# Designing a minibinder against a GIY-YIG nuclease family protein

The target was a GIY-YIG nuclease family protein from Pseudomonadota.

Target sequence: MPSGTYYVYILASGLYGTLYIGVTNNVRTRVEQHRAGRGSIFVKQYGVTRLVHVEEFASSLEAIAREKQLKNWRRDWKIRLIEEANPDWSDLSHLL

Starting binder sequence: MSAIEYLKQQLEENRALLEGAERGEPGVARRAKKLLATDVGFADYDPEGMSRAELRAVLERFFNHLENLLEDAEYAERRRRQ

In silico complex, binder last:
């Protein structure tokens, strides 16, 4: 088991919806927690539960640096990033 | 209370904790733990076991996180109105 695998993920409320960016070592568990409404009124109020983007990193340091970068981007840059690999904003959680 | 009002309150608390940590104010770590527990992405941190530098770093990261959420919530509200 690689103990150093980390992911930056983006959840969306829907097509071109509101976004949540996070880091985790277990995307399936984290998405389930967001869908249960745990830990964030933002996710709960806007229904931000569709997994639209995932990036893999060898270390938490790299993932956290990427997370910070993405959180500082303009919204249209985040949209283009999502569309590069997922133009329909399909829910990627079934691939987990 | 709206998500925007709630996020602004969290930002105010986060700022107060950063200032309190700088001054050595008691109870900052316990309050930080409560604040971080409001988001599943930060709930597993243990501020009471952190050095002052580590506590500052995680509070700064959470502050940036809250700012990002607030921007997106404000965008969502503008679209809803037009």
């Amino acid at each position: 088991m690689p103990s150093g695998t980390y992911y930056v993920y983006i959840l969306a409320s829907g097509l071109y919806g509101t976004l949540y960016i996070g880091v985790t070592n277990n995307v399936r568990t984290r998405v389930e927690q967001h869908r249960a409404g745990r830990g964030s009124i933002f996710v709960k109020q806007y229904g931000v539960t569709r997994l639209v983007h995932v990036e893999e990193f060898a270390s938490s340091l790299e993932a956290i640096a990427r997370e910070k970068q993405l959180k500082n981007w303009r919204r249209d840059w985040k949209i283009r990033l999502i569309e590069e690999a997922n133009p329909d904003w399909s829910d990627l959680s079934h691939l987990l | 209370m709206s998500a925007i009002e709630y996020l602004k309150q969290q930002l105010e608390e986060n700022r107060a904790l950063l200032e309190g940590a700088e001054r050595g104010e008691p109870g900052v770590a316990r309050r930080a733990k409560k604040l971080l527990a409001t988001d599943v992405g930060f709930a597993d941190y243990d501020p009471e076991g952190m050095s002052r530098a580590e506590l500052r770093a995680v509070l700064e990261r959470f502050f940036n996180h809250l700012e990002n959420l607030l921007e997106d919530a404000e965008y969502a509200e503008r679209r809803r109105r037009q």

All structures and outcomes described here were computed, and none was measured in an experiment.

## Round 1

The starting binder, the first reference, received D to W at position 39 and E to F at position 77. Computed binding went down sharply. Loop residue D39 had hydrogen-bonded to target Y20, and E77 in helix 3 to target Y46. The variant could not be placed reliably, so the effects of the new rings remained unclear.

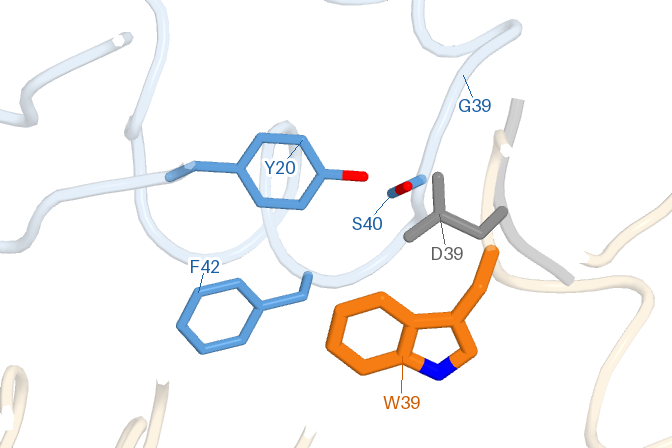
D to W at position 39 is shown near target Y20, S40 and F42, with the old side chain gray, the new one orange and target residues blue. The close-ups each come from a single predicted structure, whose polar contacts are dashed; a bond that most other predictions lack is treated as absent in the text.

## Round 2

Y to L at position 6 and H to M at position 65 made the modelled interaction much weaker. Binder Y6 had rested against target I41, while H65 had touched target Y20 and hydrogen-bonded to target K71. No dependable structure emerged. Losing the polar histidine ring was one possible cause.

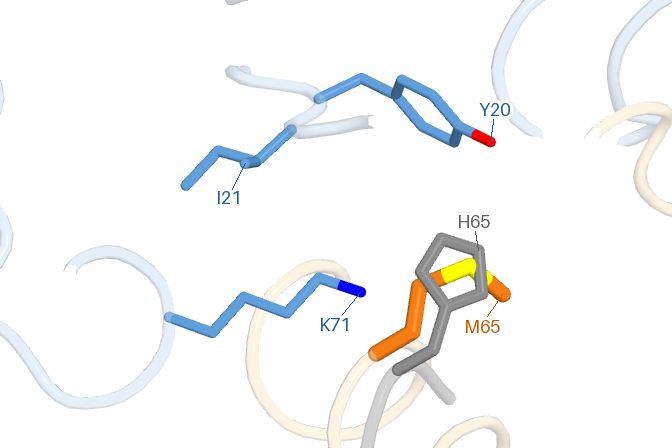
H to M at position 65 is shown with target Y20, I21 and K71.

## Round 3

S to D at position 2 was predicted to improve binding and became part of the reference. Both side chains only grazed target Q45. Binder A3 lost contact with target Y46, and binder V40 lost its backbone hydrogen bond to target G39, so the contacts did not explain the gain.

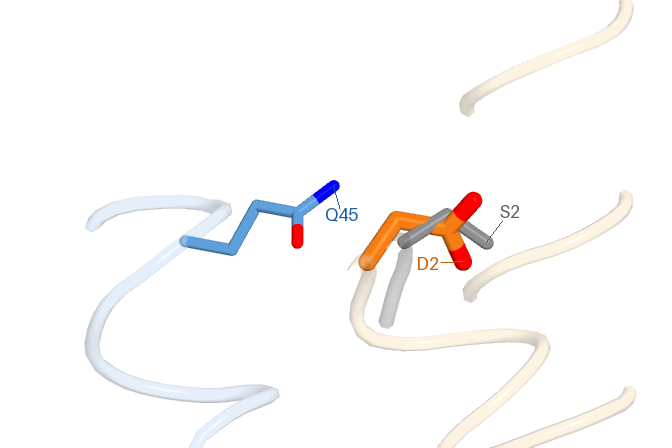
S to D at position 2 appears beside target Q45.

## Round 4

With H to Y at position 65, the modelled interface deteriorated severely. Histidine had fitted against target Y20 and K71, hydrogen-bonding to the latter, whereas the variant had no convincing placement. The longer tyrosine may have been unable to reproduce that geometry.

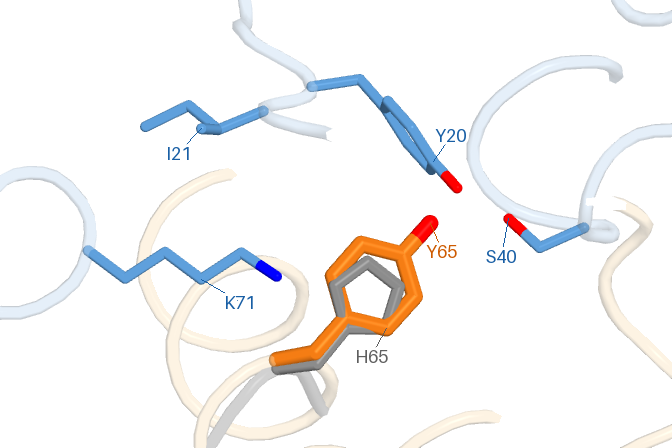
H to Y at position 65 is laid onto the earlier design's pose, near target Y20, I21 and K71.

## Round 5

F to G at position 42 and N to Q at position 68 were predicted to destabilize the complex greatly. The binder's F42 had only brushed target K71, while N68 had hydrogen-bonded to that residue's backbone. Glycine may have loosened the binder's loop, but the variant's structure was too uncertain to tell.

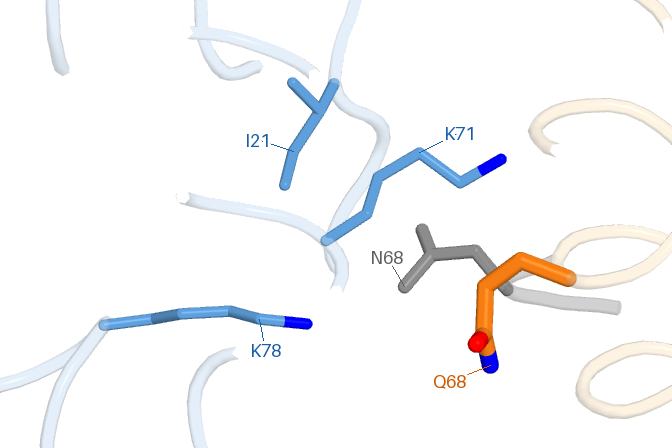
N to Q at position 68 is drawn with target I21, K71 and K78.

## Round 6

Y to W at position 75 and A to T at position 76 made the modelled interaction much stronger, giving a new reference. Tryptophan lay against target R75, as tyrosine had. Threonine, which carries both a methyl and a hydroxyl group, kept the contact with target Y46 and added a hydrogen bond to target T18. Binder A3 and R80 also settled against Y46. Either substitution could have contributed.

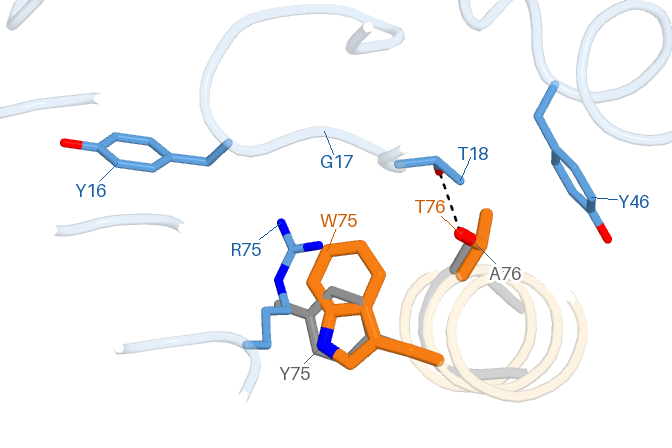
Y to W at position 75 and A to T at position 76 appear with target T18, Y46 and R75.

## Round 7

This round combined V to P at position 40, A to G at position 73, W to Y at position 75 and R to K at position 80. Computed binding hardly changed, and the reference stayed. Proline preserved valine's contacts with target R30, Q33, H34 and G39, and tyrosine still met target R75. Binder G73 and K80 largely withdrew from target Y46, without an evident net cost.

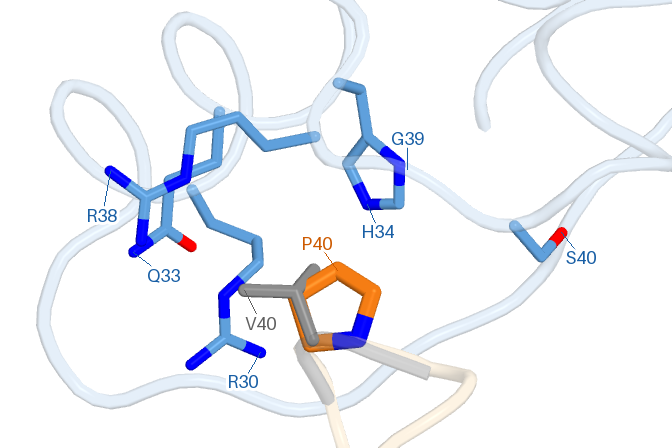
V to P at position 40 is shown among target R30, Q33, H34 and G39.

## Round 8

T to S at position 76 was predicted to impair binding. Serine retained the hydrogen bond to target T18, but both it and binder R80 lacked the earlier packing against target Y46. This suggested that threonine's methyl group mattered beside the aromatic ring.

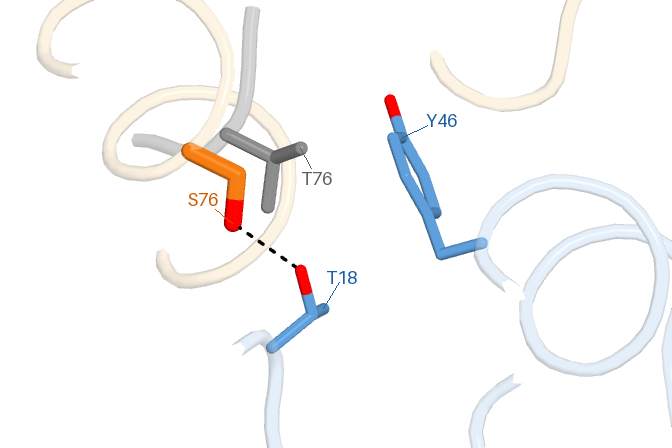
T to S at position 76 is drawn with target T18 and Y46.

## Round 9

The modelled interface improved with D to E at position 72, which was carried forward. Both acids formed a salt bridge with target R75, hydrogen-bonded to the backbone of target L19 and touched target F42. No new contact appeared, so glutamate's extra methylene may simply have allowed a more relaxed reach.

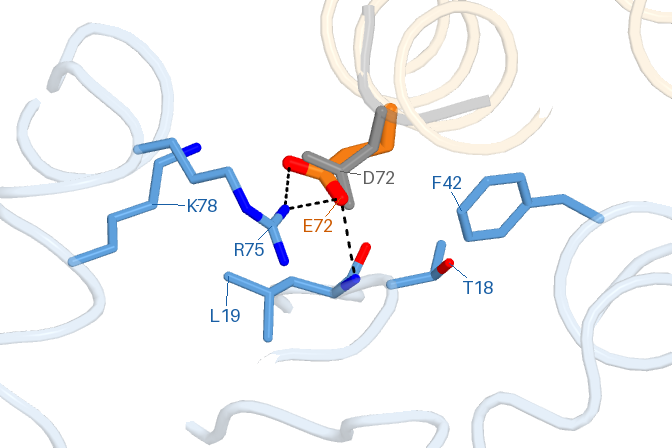
D to E at position 72 appears with target L19, F42 and R75.

## Round 10

Computed binding went down steeply after L to A at position 69 and E to H at position 72. The variant lacked a trustworthy placement. Alanine probably covered less of target Y20 and F42 than leucine had, and histidine offered no negative charge to target R75.

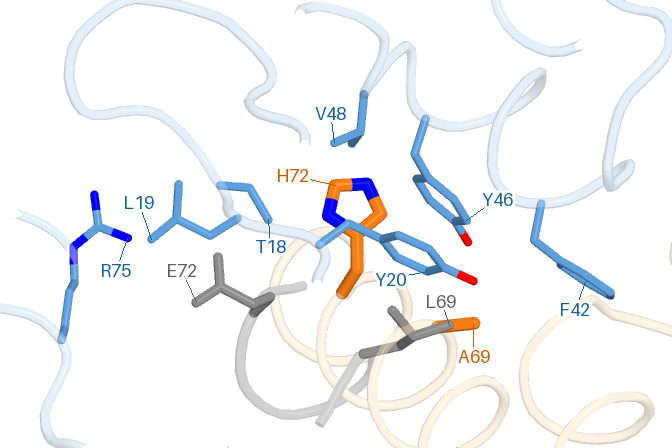
L to A at position 69 and E to H at position 72 are shown with target Y20, F42 and R75.

## Round 11

The substitutions were D to F at position 39, G to D at position 41, N to Q at position 68 and R to V at position 80. The modelled interaction was about as strong as before, and none was kept. Binder F39 gave up the hydrogen bond to target Y20, but binder D41 bonded to target Y9 and Y20 and formed a salt bridge with target R30. Binder Q68 lost the bond to the target K71 backbone, and V80 left target Y46. Gains and losses apparently cancelled.

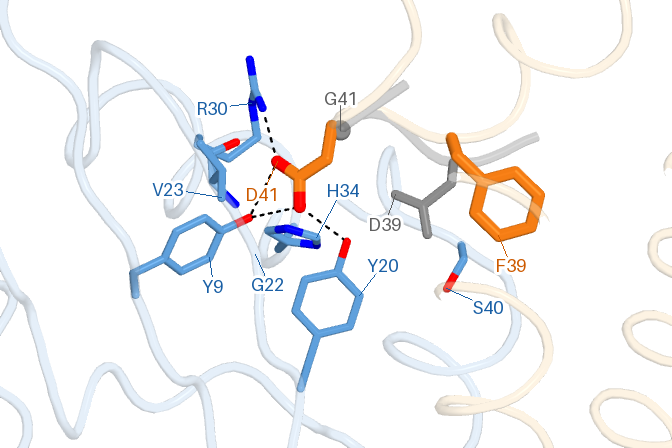
D to F at position 39 and G to D at position 41 appear with target Y9, Y20, R30 and S40.

## Round 12

H to R at position 65 was predicted to impair binding severely. Arginine hydrogen-bonded to target Y20 and formed a salt bridge with target E67, but it placed a positive charge beside target K71, histidine's former hydrogen-bond partner. Repulsion and added bulk plausibly outweighed the new contacts.

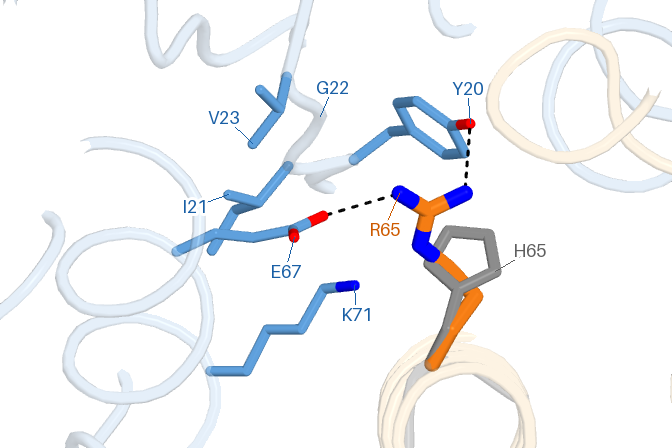
H to R at position 65 is drawn with target Y20, E67 and K71.

## Round 13

A to T at position 3, I to M at position 4, N to D at position 64 and E to M at position 72 made the modelled interaction far weaker. Binder M72 still touched target F42 but lost the polar links to target R75 and L19. Binder T3 lacked the backbone hydrogen bond to target Q45. Positions 4 and 64 had been peripheral, making the lost acid a likely, though unproven, cause.

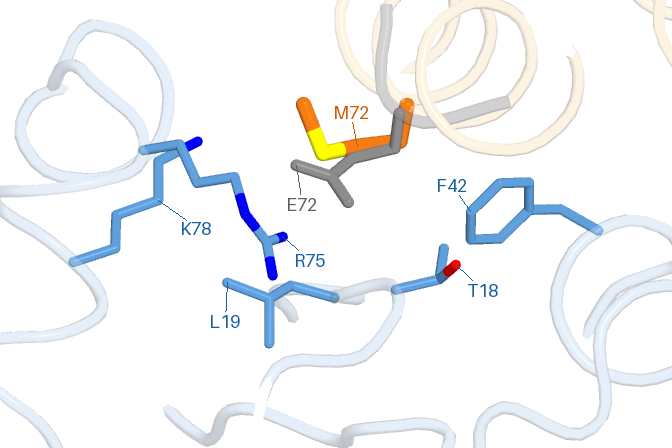
E to M at position 72 is shown near target L19, F42 and R75.

## Round 14

With A to R at position 3, computed binding went down. Arginine reached target I41 and hydrogen-bonded to target Q45, but the bond from the binder backbone disappeared. Binder A73 and E77 also lost packing against target F42 and Y46, respectively, as if the long side chain had disturbed the neighboring helix's fit.

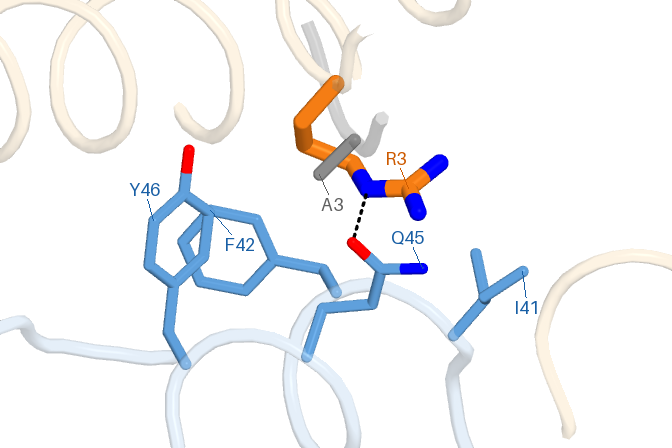
A to R at position 3 appears with target I41, F42, Q45 and Y46.

## Round 15

E to V at position 12 left computed binding essentially unchanged and was not retained. Neither side chain at this helix 1 position made lasting contact with the target.

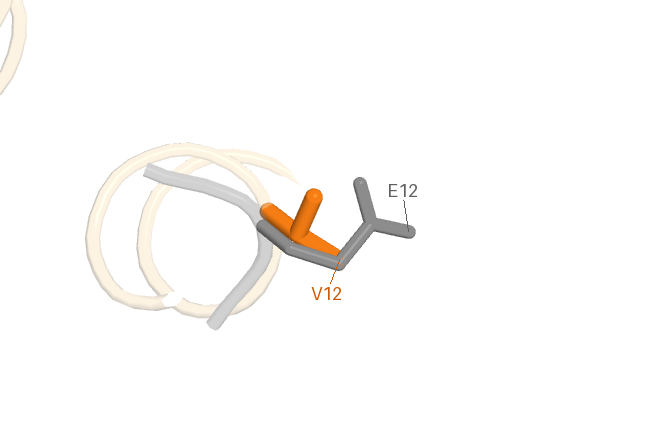
E to V at position 12 is shown with no target residue close enough to draw.

## Round 16

Y to A at position 6, T to V at position 38, N to Y at position 68 and L to Q at position 69 were together predicted to stabilize the complex. All entered the reference. Binder Y68 spread across target L19, I21 and K71, hydrogen-bonding to the backbone of L19 instead of K71. Binder Q69 kept leucine's packing against target Y20 and F42 and added a hydrogen bond to target S40. Binder A6 still touched target I41, V38 remained marginal, and D2 gained a hydrogen bond to target Q45.

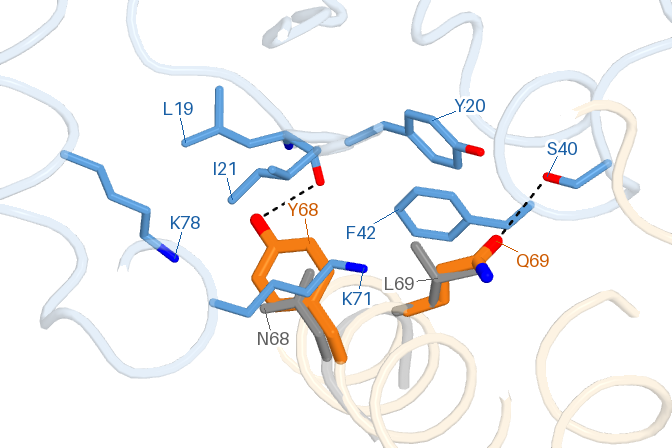
N to Y at position 68 and L to Q at position 69 are drawn with target L19, Y20, S40 and K71.

## Round 17

A to G at position 29 accompanied three reversals: V to T at position 38, Y to N at position 68 and Q to L at position 69. Computed binding held roughly steady, so the reference stood. Positions 68 and 69 resumed their earlier contacts, and position 29 stayed off the interface. The extra contacts of binder Y68 and Q69 thus seemed dispensable. The retained A6 may have contributed to the previous gain, but it was never tested alone.

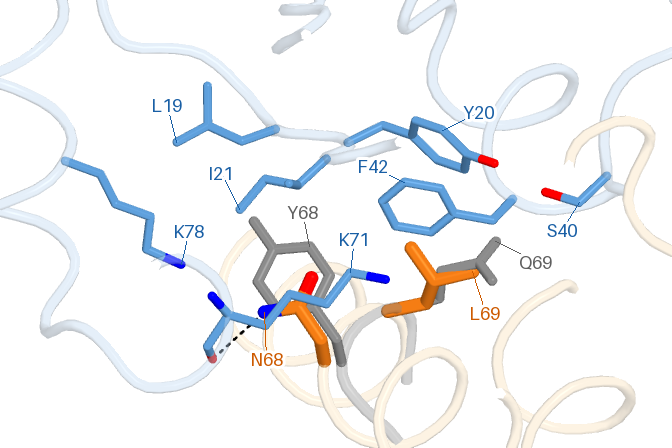
Y to N at position 68 and Q to L at position 69 appear with target L19, Y20, S40 and K71.

## Round 18

After D to A at position 2, A to I at position 3, I to Q at position 4 and R to E at position 80, the modelled interface deteriorated. Positions 2 and 3 lost their hydrogen bonds to target Q45, binder A6 left target I41, and binder E80 did not maintain arginine's contact with target Y46. The costs could not be separated.

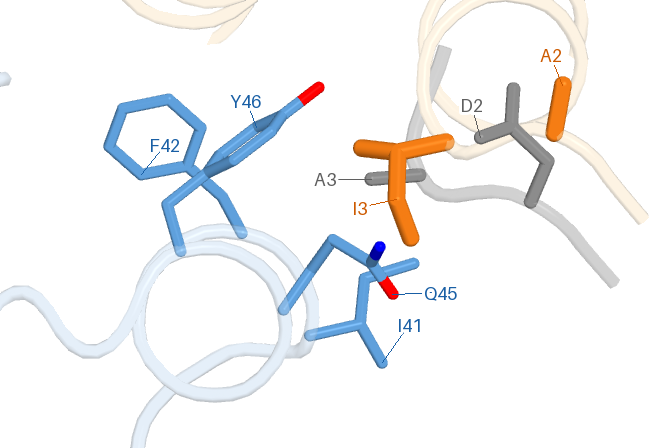
D to A at position 2 and A to I at position 3 are shown with target I41, Q45 and Y46.

## What the target wants from a binder

The best design was the reference from round 16, whose modelled interaction was far stronger than that of the start. It carried the new residues D2, A6, V38, Y68, Q69, E72, W75 and T76.

Final binder sequence: MDAIEALKQQLEENRALLEGAERGEPGVARRAKKLLAVDVGFADYDPEGMSRAELRAVLERFFNHLEYQLEEAEWTERRRRQ

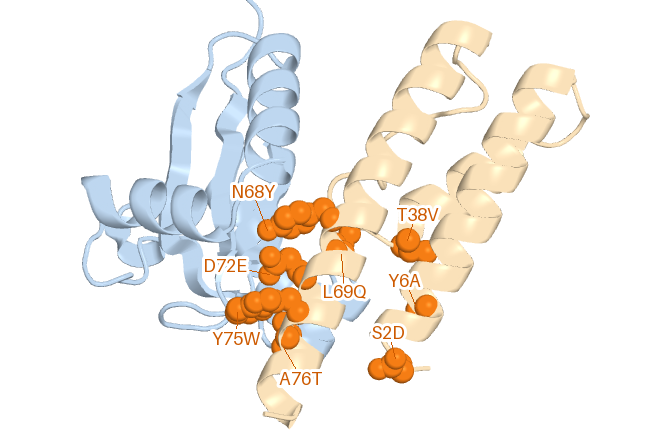
The final complex is shown with the target pale blue, the binder pale orange and side chains that differ from the start as orange spheres.

Binder helix 3 carried most of the interface. The predictions favored histidine at position 65, beside target Y20 and K71, and an acid at position 72, preferably glutamate, to reach target R75 and the L19 backbone. At position 76 they favored threonine, which both bonded to target T18 and packed against target Y46. Leucine or glutamine at position 69 covered target Y20 and F42, while position 68 accepted asparagine or tyrosine, and position 75 tyrosine or tryptophan.

Elsewhere, the predictions favored aspartate at position 2 and a small alanine at position 3, near target Q45. A loop acid facing target Y20 appeared workable at either position 39 or 41.

The predictions argued against tyrosine or arginine at position 65, arginine at position 3 and serine at position 76. They also disfavored removing the acid at position 72, although that was tested only alongside other substitutions.